# Reading the interface between a minibinder and an HMA domain

The target comes from an HMA domain-containing protein of flowering plants (Mesangiospermae): MANVVELKVGLHCDECIKKILKTIKKIEDIETYDVDKQLNKVTVTGNVTNEEVIKVLHKIGKQASNWDQQSSC

Our starting binder has 89 residues: SLGWIRAALERIFELIRRGDESKFDESHELFEEMKRRGMVNERNVDAVSDAQNDALEEIYDAGEAGDRRAANRAIDKFMDRADAIVRAS

Structure prediction before any mutation:
Amino acid sequence: MANVVELKVGLHCDECIKKILKTIKKIEDIETYDVDKQLNKVTVTGNVTNEEVIKVLHKIGKQASNWDQQSSC
Amino acid sequence: SLGWIRAALERIFELIRRGDESKFDESHELFEEMKRRGMVNERNVDAVSDAQNDALEEIYDAGEAGDRRAANRAIDKFMDRADAIVRAS
């Protein structure tokens, strides 16, 4: 089952983006991924959940949270 | 000279063990401080970033398990790997 996972992640530098993408690419069940630097948004599709992707990013020291909970600020 | 890196990684381990969100700021600041000290440059940034990611994954797992020995091994490995990268660049 494929899900769309939308996350708020700090994307202020190219190194941050590289770290995040390398980590996301390790997840076998990812079909697509997209990064929006302007919005600080990472979108991932595949057989994954929000919690799984958030935990993976936390393991490399990157704060991540659900997009829909943070988007109104 | 590298003692500050060990101290920073030890703090990150403890923050993870306690579930303290400050671990994210500390992880970011470690990399930025290495950049400020000239240890990270255009030639080695990818290698240092990879080494830090690998170390943080191990330290995160150790912190969740409360396994200080595993954390110390991961820190030692990073210290050696980072030193080799900096010397080569």

On the target, one helical stretch presents E15, K18, K19, K22, T23 and K26. Another presents K55, H58, K59 and I60, followed by a loop carrying G61, K62 and Q63. The binder meets this lysine-rich site with its second and third helices.

Every structure and binding outcome here is computed rather than measured. Each mutant is compared with the parent sequence, meaning the best design so far.

## 1. F24G+N53D

Binder F24, in helix 2, rests against target H58, G61, K62 and Q63, while N53, in helix 3, touches target I60. Would F24G+N53D hurt the binder's grip?

Yes, it is predicted to weaken binding. No reliable pose emerges, and we cannot separate the lost ring from the added charge.

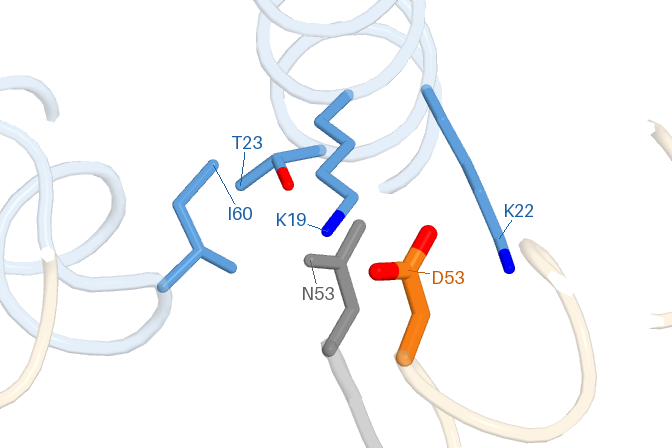
N53D near target K19, K22, T23 and I60, with the old side chain gray, the new one orange and target residues blue. Here and below, any dashes link polar atoms that lie close in one sampled model; the discussion ignores those that don't recur across predictions.

## 2. S27L+Y60Q

S27, in helix 2, grazes target G61, and Y60, in helix 3, leans on target H58 and K59. Would S27L+Y60Q tighten or loosen the grip?

Loosen it greatly, the prediction says, leaving the pose uncertain. Leucine may crowd the target's loop, or glutamine may poorly replace the ring.

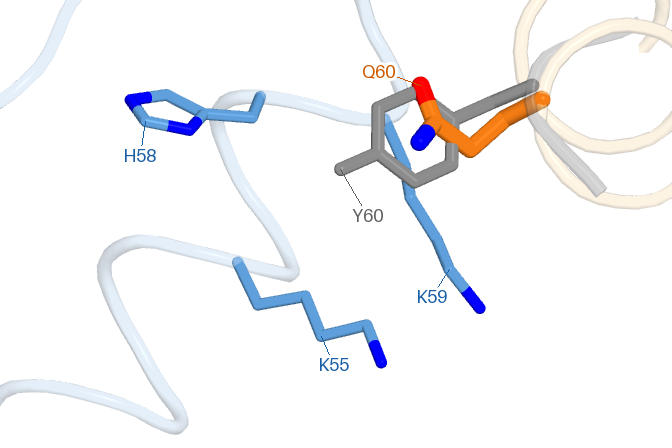
Y60Q, overlaid on the parent's pose, with target K55, H58 and K59.

## 3. L56R+E57D

In helix 3, L56 contacts target I60, while E57 forms a salt bridge with target K26 and touches K59, sharing a backbone hydrogen bond with it. Can L56R+E57D be regarded as beneficial?

No, it is computed to be highly detrimental, with no dependable pose. Possibly a charge suits the target's greasy I60 badly, or the shorter acid cannot reach K26.

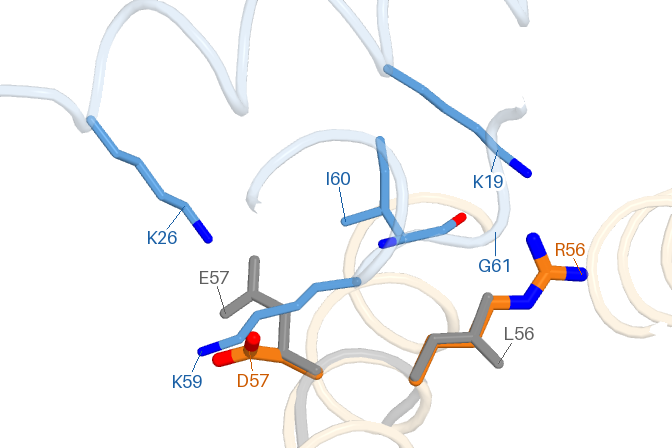
L56R+E57D, overlaid on the parent's pose, with target K19, K26, K59, I60 and G61.

## 4. F24D

Does F24D, which removes the ring lying on target H58, G61, K62 and Q63, compromise recognition?

Yes, predicted recognition suffers severely. The binder cannot be placed with confidence, probably because a small acid cannot supply that broad packing surface.

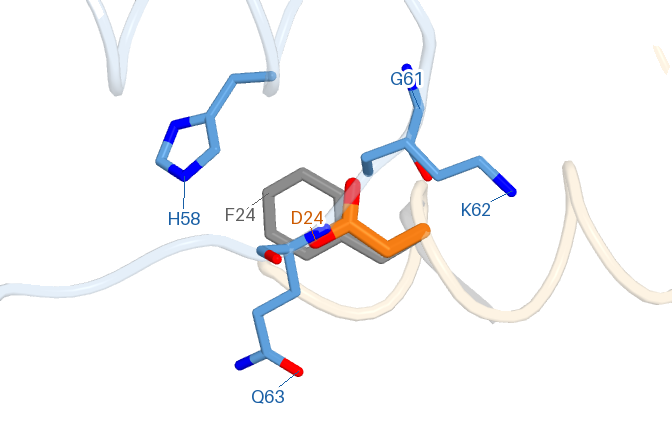
F24D, overlaid on the parent's pose, with target H58, G61, K62 and Q63.

## 5. F31W+Q52E

F31, in helix 2, lies against target E15 and K19, and Q52, in helix 3, hydrogen-bonds to that lysine. Is F31W+Q52E likely to harm binding?

No, it is predicted to help, and both mutations enter the parent sequence. W31 keeps the same partners, E52 forms a salt bridge with target K19, and binder Y60 gains contact with target G61. The larger ring, the charge pair or both could be responsible.

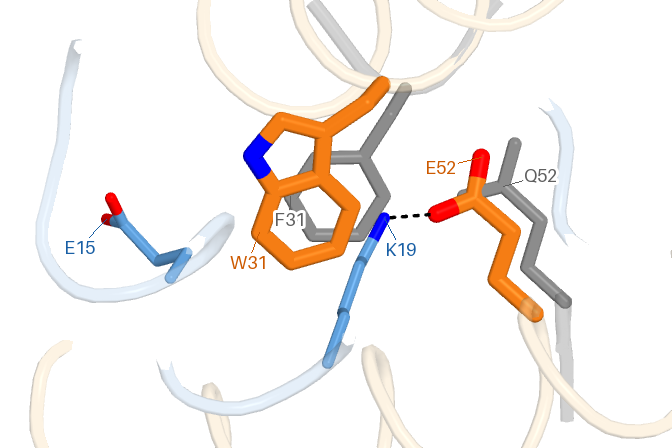
F31W+Q52E with target E15 and K19.

## 6. S27V+D46Y

S27 now sits against target G61, and D46, in helix 3, pairs with target K18. Would S27V+D46Y hurt the grip?

Yes, modelled binding weakens sharply, and no trustworthy pose remains. Losing the salt bridge is a plausible cause, though valine may contribute.

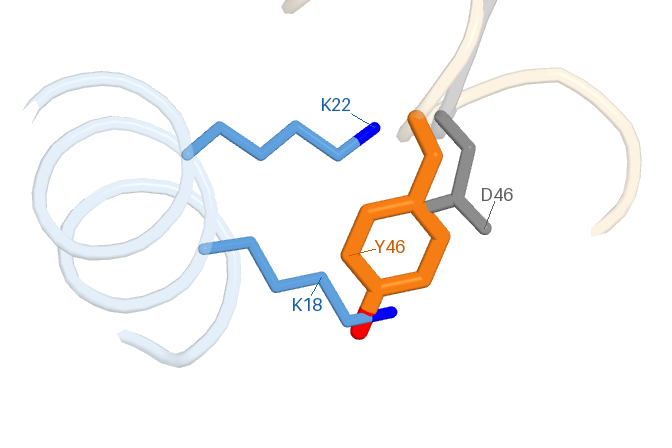
D46Y, overlaid on the parent's pose, with target K18 and K22.

## 7. N53Q

N53 currently touches target K19 and I60. Would N53Q tighten or loosen the grip?

Neither, by the prediction, so the parent sequence stands. Q53 keeps target I60 and hydrogen-bonds to T23, while binder S49 loses contact with target K19. Gain and loss may cancel.

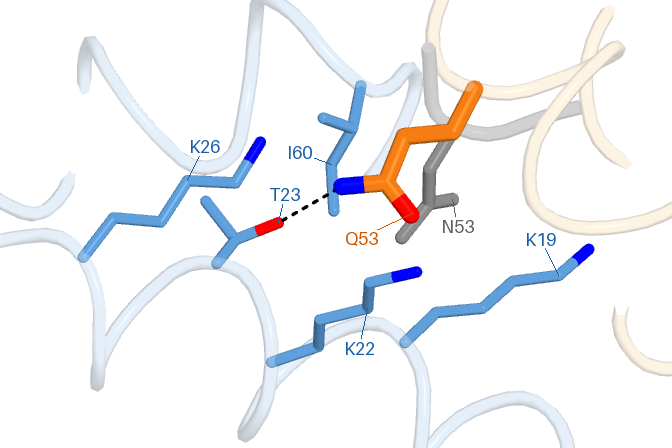
N53Q with target K19, K22, T23, K26 and I60.

## 8. S49M

S49, in helix 3, contacts only target K19. Can S49M be regarded as beneficial?

Yes, the computed benefit is large, and we carry it forward. M49 spreads across target E15, K18, K19 and K22. Target E15 also gains a hydrogen bond from binder W31 and packing from K35, though the binder's like-charged E32 comes close. Lysines have long hydrocarbon stems, and flexible methionine probably fills space among them that serine leaves empty.

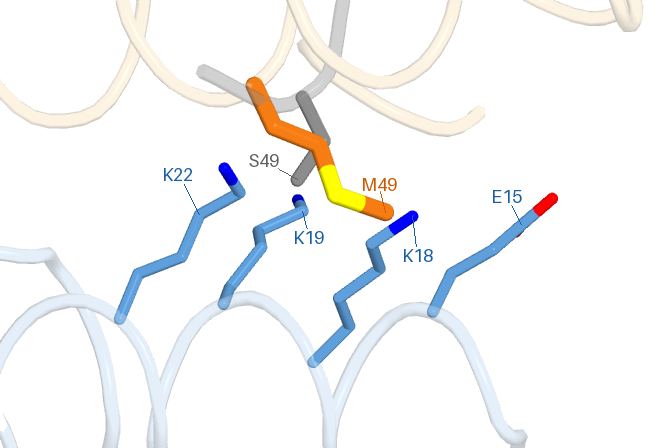
S49M with target E15, K18, K19 and K22.

## 9. W31K

W31 covers target E15 and K19 and hydrogen-bonds to the former. Does W31K compromise recognition?

Yes, the predicted loss is large, and the pose is unresolved. Lysine could in principle pair with target E15, but apparently that cannot replace a broad ring.

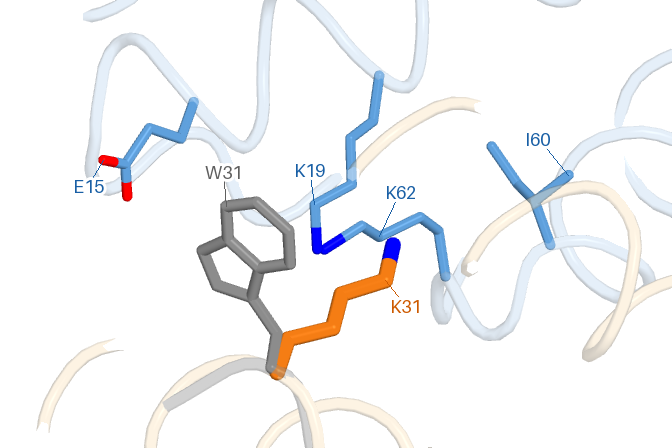
W31K, overlaid on the parent's pose, with target E15, K19, I60 and K62.

## 10. K35L+L56I

K35, in helix 2, rests on target E15 and forms a salt bridge with it, while L56 meets target I60. Does K35L+L56I bind less or more avidly than the parent sequence?

Much less avidly, as modelled. Both replacements still touch their partners, but the salt bridge disappears. So do the hydrogen bonds from binder W31 to target E15 and from binder N53 to the target's K19 backbone, along with the pairing of binder D46 with target K18. The lost charge may unsettle this network, though isoleucine could share the blame.

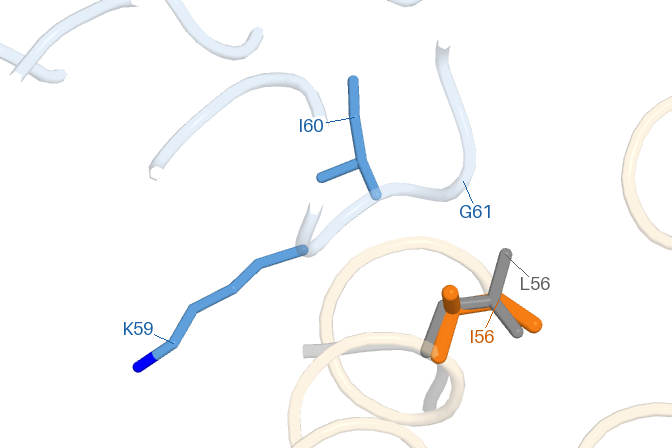
L56I with target K59, I60 and G61.

## 11. L2M+S27T

L2, in a binder loop, has no steady partner, and S27 adjoins target G61. Is L2M+S27T likely to be harmful?

No, it is expected to be beneficial, and both mutations are kept. M2 makes no lasting contact, and T27 stays on target G61. Binder E64 gains a salt bridge with target K55, while some packing on target K59 and G61 is lost. Threonine may subtly reseat the helices, but neither mutation is tested alone.

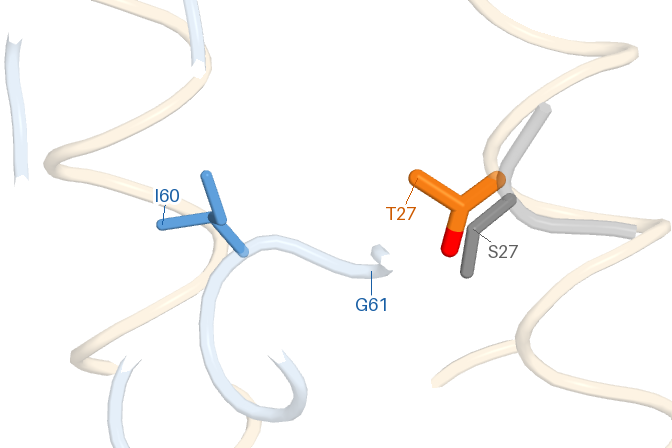
S27T with target I60 and G61.

## 12. D50T+L56Y

D50, in helix 3, lies against target K22 in a salt bridge, and L56 touches target I60. Would D50T+L56Y hurt the grip?

Yes, predicted binding falls steeply. T50 offers target K22 only a hydrogen bond, and Y56 still meets target I60. Binder W31 loses its hydrogen bond to target E15 and its packing on K19. The missing charge or the extra bulk may shift the interface.

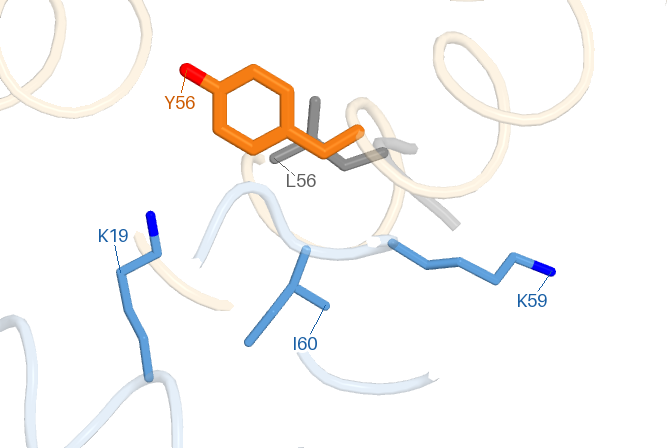
L56Y with target K19, K59 and I60.

## 13. K23L

Binder K23, in helix 2, has no consistent contact with the target. Would K23L tighten or loosen the grip?

Tighten it, the prediction says, so it joins the parent sequence. L23 merely brushes target H58 and G61, which hardly explains the gain. Removing a positive charge near a lysine-rich surface might help.

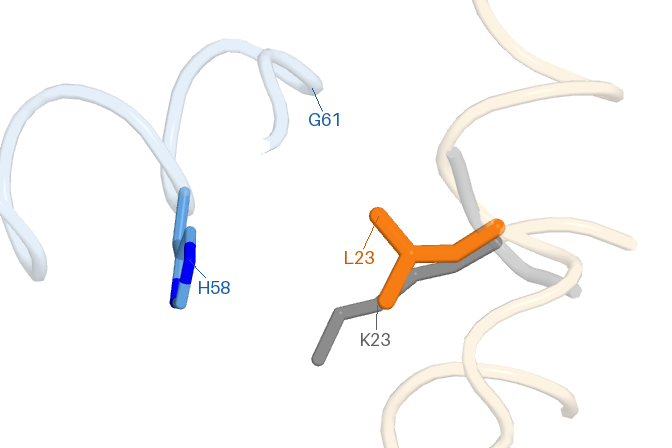
K23L with target H58 and G61.

## 14. D61Y

Binder D61, in helix 3, forms a salt bridge with target K59. Can D61Y be regarded as beneficial?

No, it is computed to be detrimental. Y61 touches and hydrogen-bonds to that lysine. Binder E57 also comes against it, giving up target T23, K26 and I60. The new packing seemingly cannot repay the lost salt bridges.

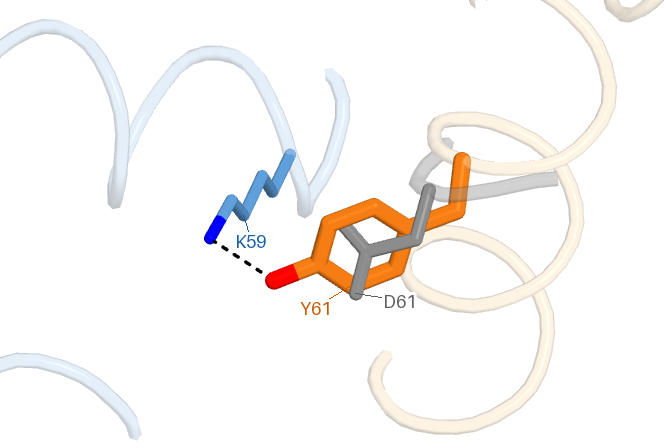
D61Y with target K59.

## 15. E32N

E32, in helix 2, sits near the similarly charged target E15. Does E32N compromise recognition?

No, predicted recognition is about the same, and the parent sequence keeps E32. N32 finds no regular partner, and the repulsion it removes is probably minor.

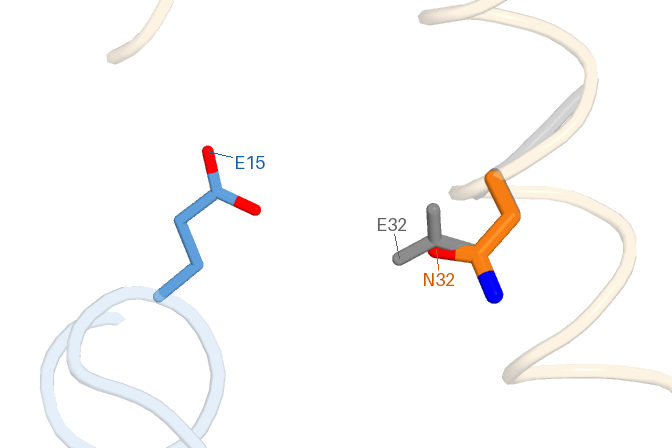
E32N with target E15.

## 16. F24N

F24 still spans target H58, G61, K62 and Q63. Can you tell whether F24N binds less or more avidly?

Far less avidly, according to the prediction. N24 retains only target Q63. Since asparagine is neutral and fares badly as aspartate does, the missing ring looks like the common cause.

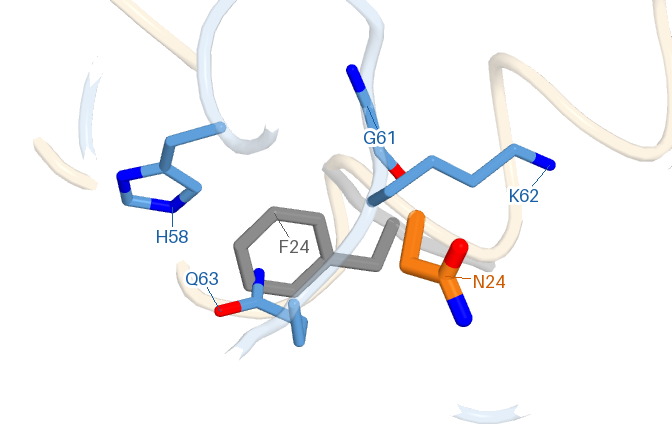
F24N with target H58, G61, K62 and Q63.

## 17. W31D+D61E

W31 engages target E15 and K19, while D61 pairs with target K59. Is W31D+D61E likely to be harmful?

Yes, it is predicted to be very harmful. D31 forms a salt bridge with target K19 and E61 preserves the one with K59, but binder D50, N53 and E57 each lose contact with a partner in some form. Removing tryptophan is the likelier cause, though this pair cannot prove it.

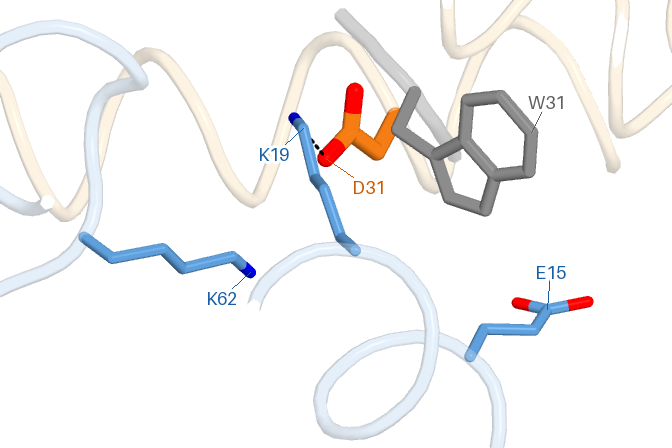
W31D with target E15, K19 and K62.

## 18. W31E

Would W31E alone, replacing the ring over target E15 and K19 with an acid, hurt the grip?

Yes, computed binding is much weaker. E31 pairs with target K19 but leaves E15, and target K22 loses its salt bridge with binder D46 and its packing with D50. With either charge faring badly here, aromatic surface appears to be what matters.

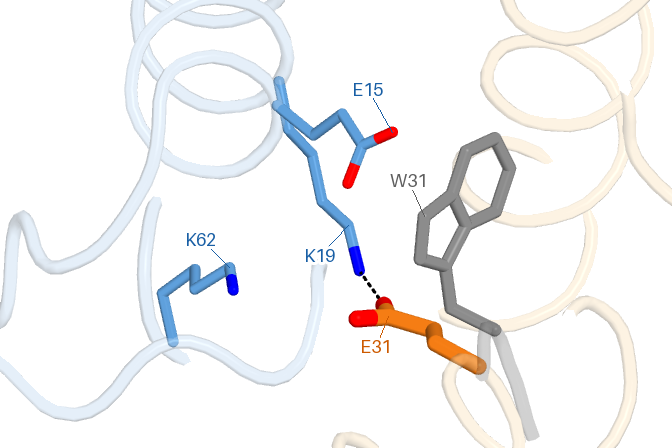
W31E with target E15, K19 and K62.

## What the target wants

The best design carries L2M+K23L+S27T+F31W+S49M+Q52E and reads: SMGWIRAALERIFELIRRGDESLFDETHELWEEMKRRGMVNERNVDAVMDAENDALEEIYDAGEAGDRRAANRAIDKFMDRADAIVRAS

Its interface is confidently modelled, and it is predicted to bind far better than the starting design.

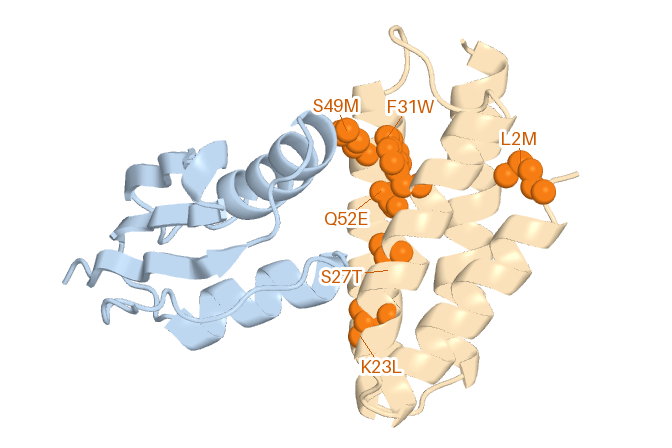
The final complex, with the target pale blue, the binder pale orange and side chains that differ from the start as orange spheres.

The predictions favor two aromatic anchors on binder helix 2: phenylalanine at 24 against target H58 and the following loop, and tryptophan at 31 over target E15 and K19. They also favor leucine at 23 and accommodate a small polar residue at 27. On helix 3 they favor a long, flexible nonpolar side chain at 49, where methionine lies among the target's lysine stems.

Around these anchors, the favored design matches charges. Binder D46, D50, E52, D54, E57, D61 and E64 meet target lysines, and binder K35 meets target E15. Keeping these, along with leucine at 56 against target I60, looks prudent, although most of that evidence comes from paired mutations or contacts alone.

Above all, the predictions argue against trading either aromatic anchor for a small, polar or charged residue, even when the trade creates a salt bridge.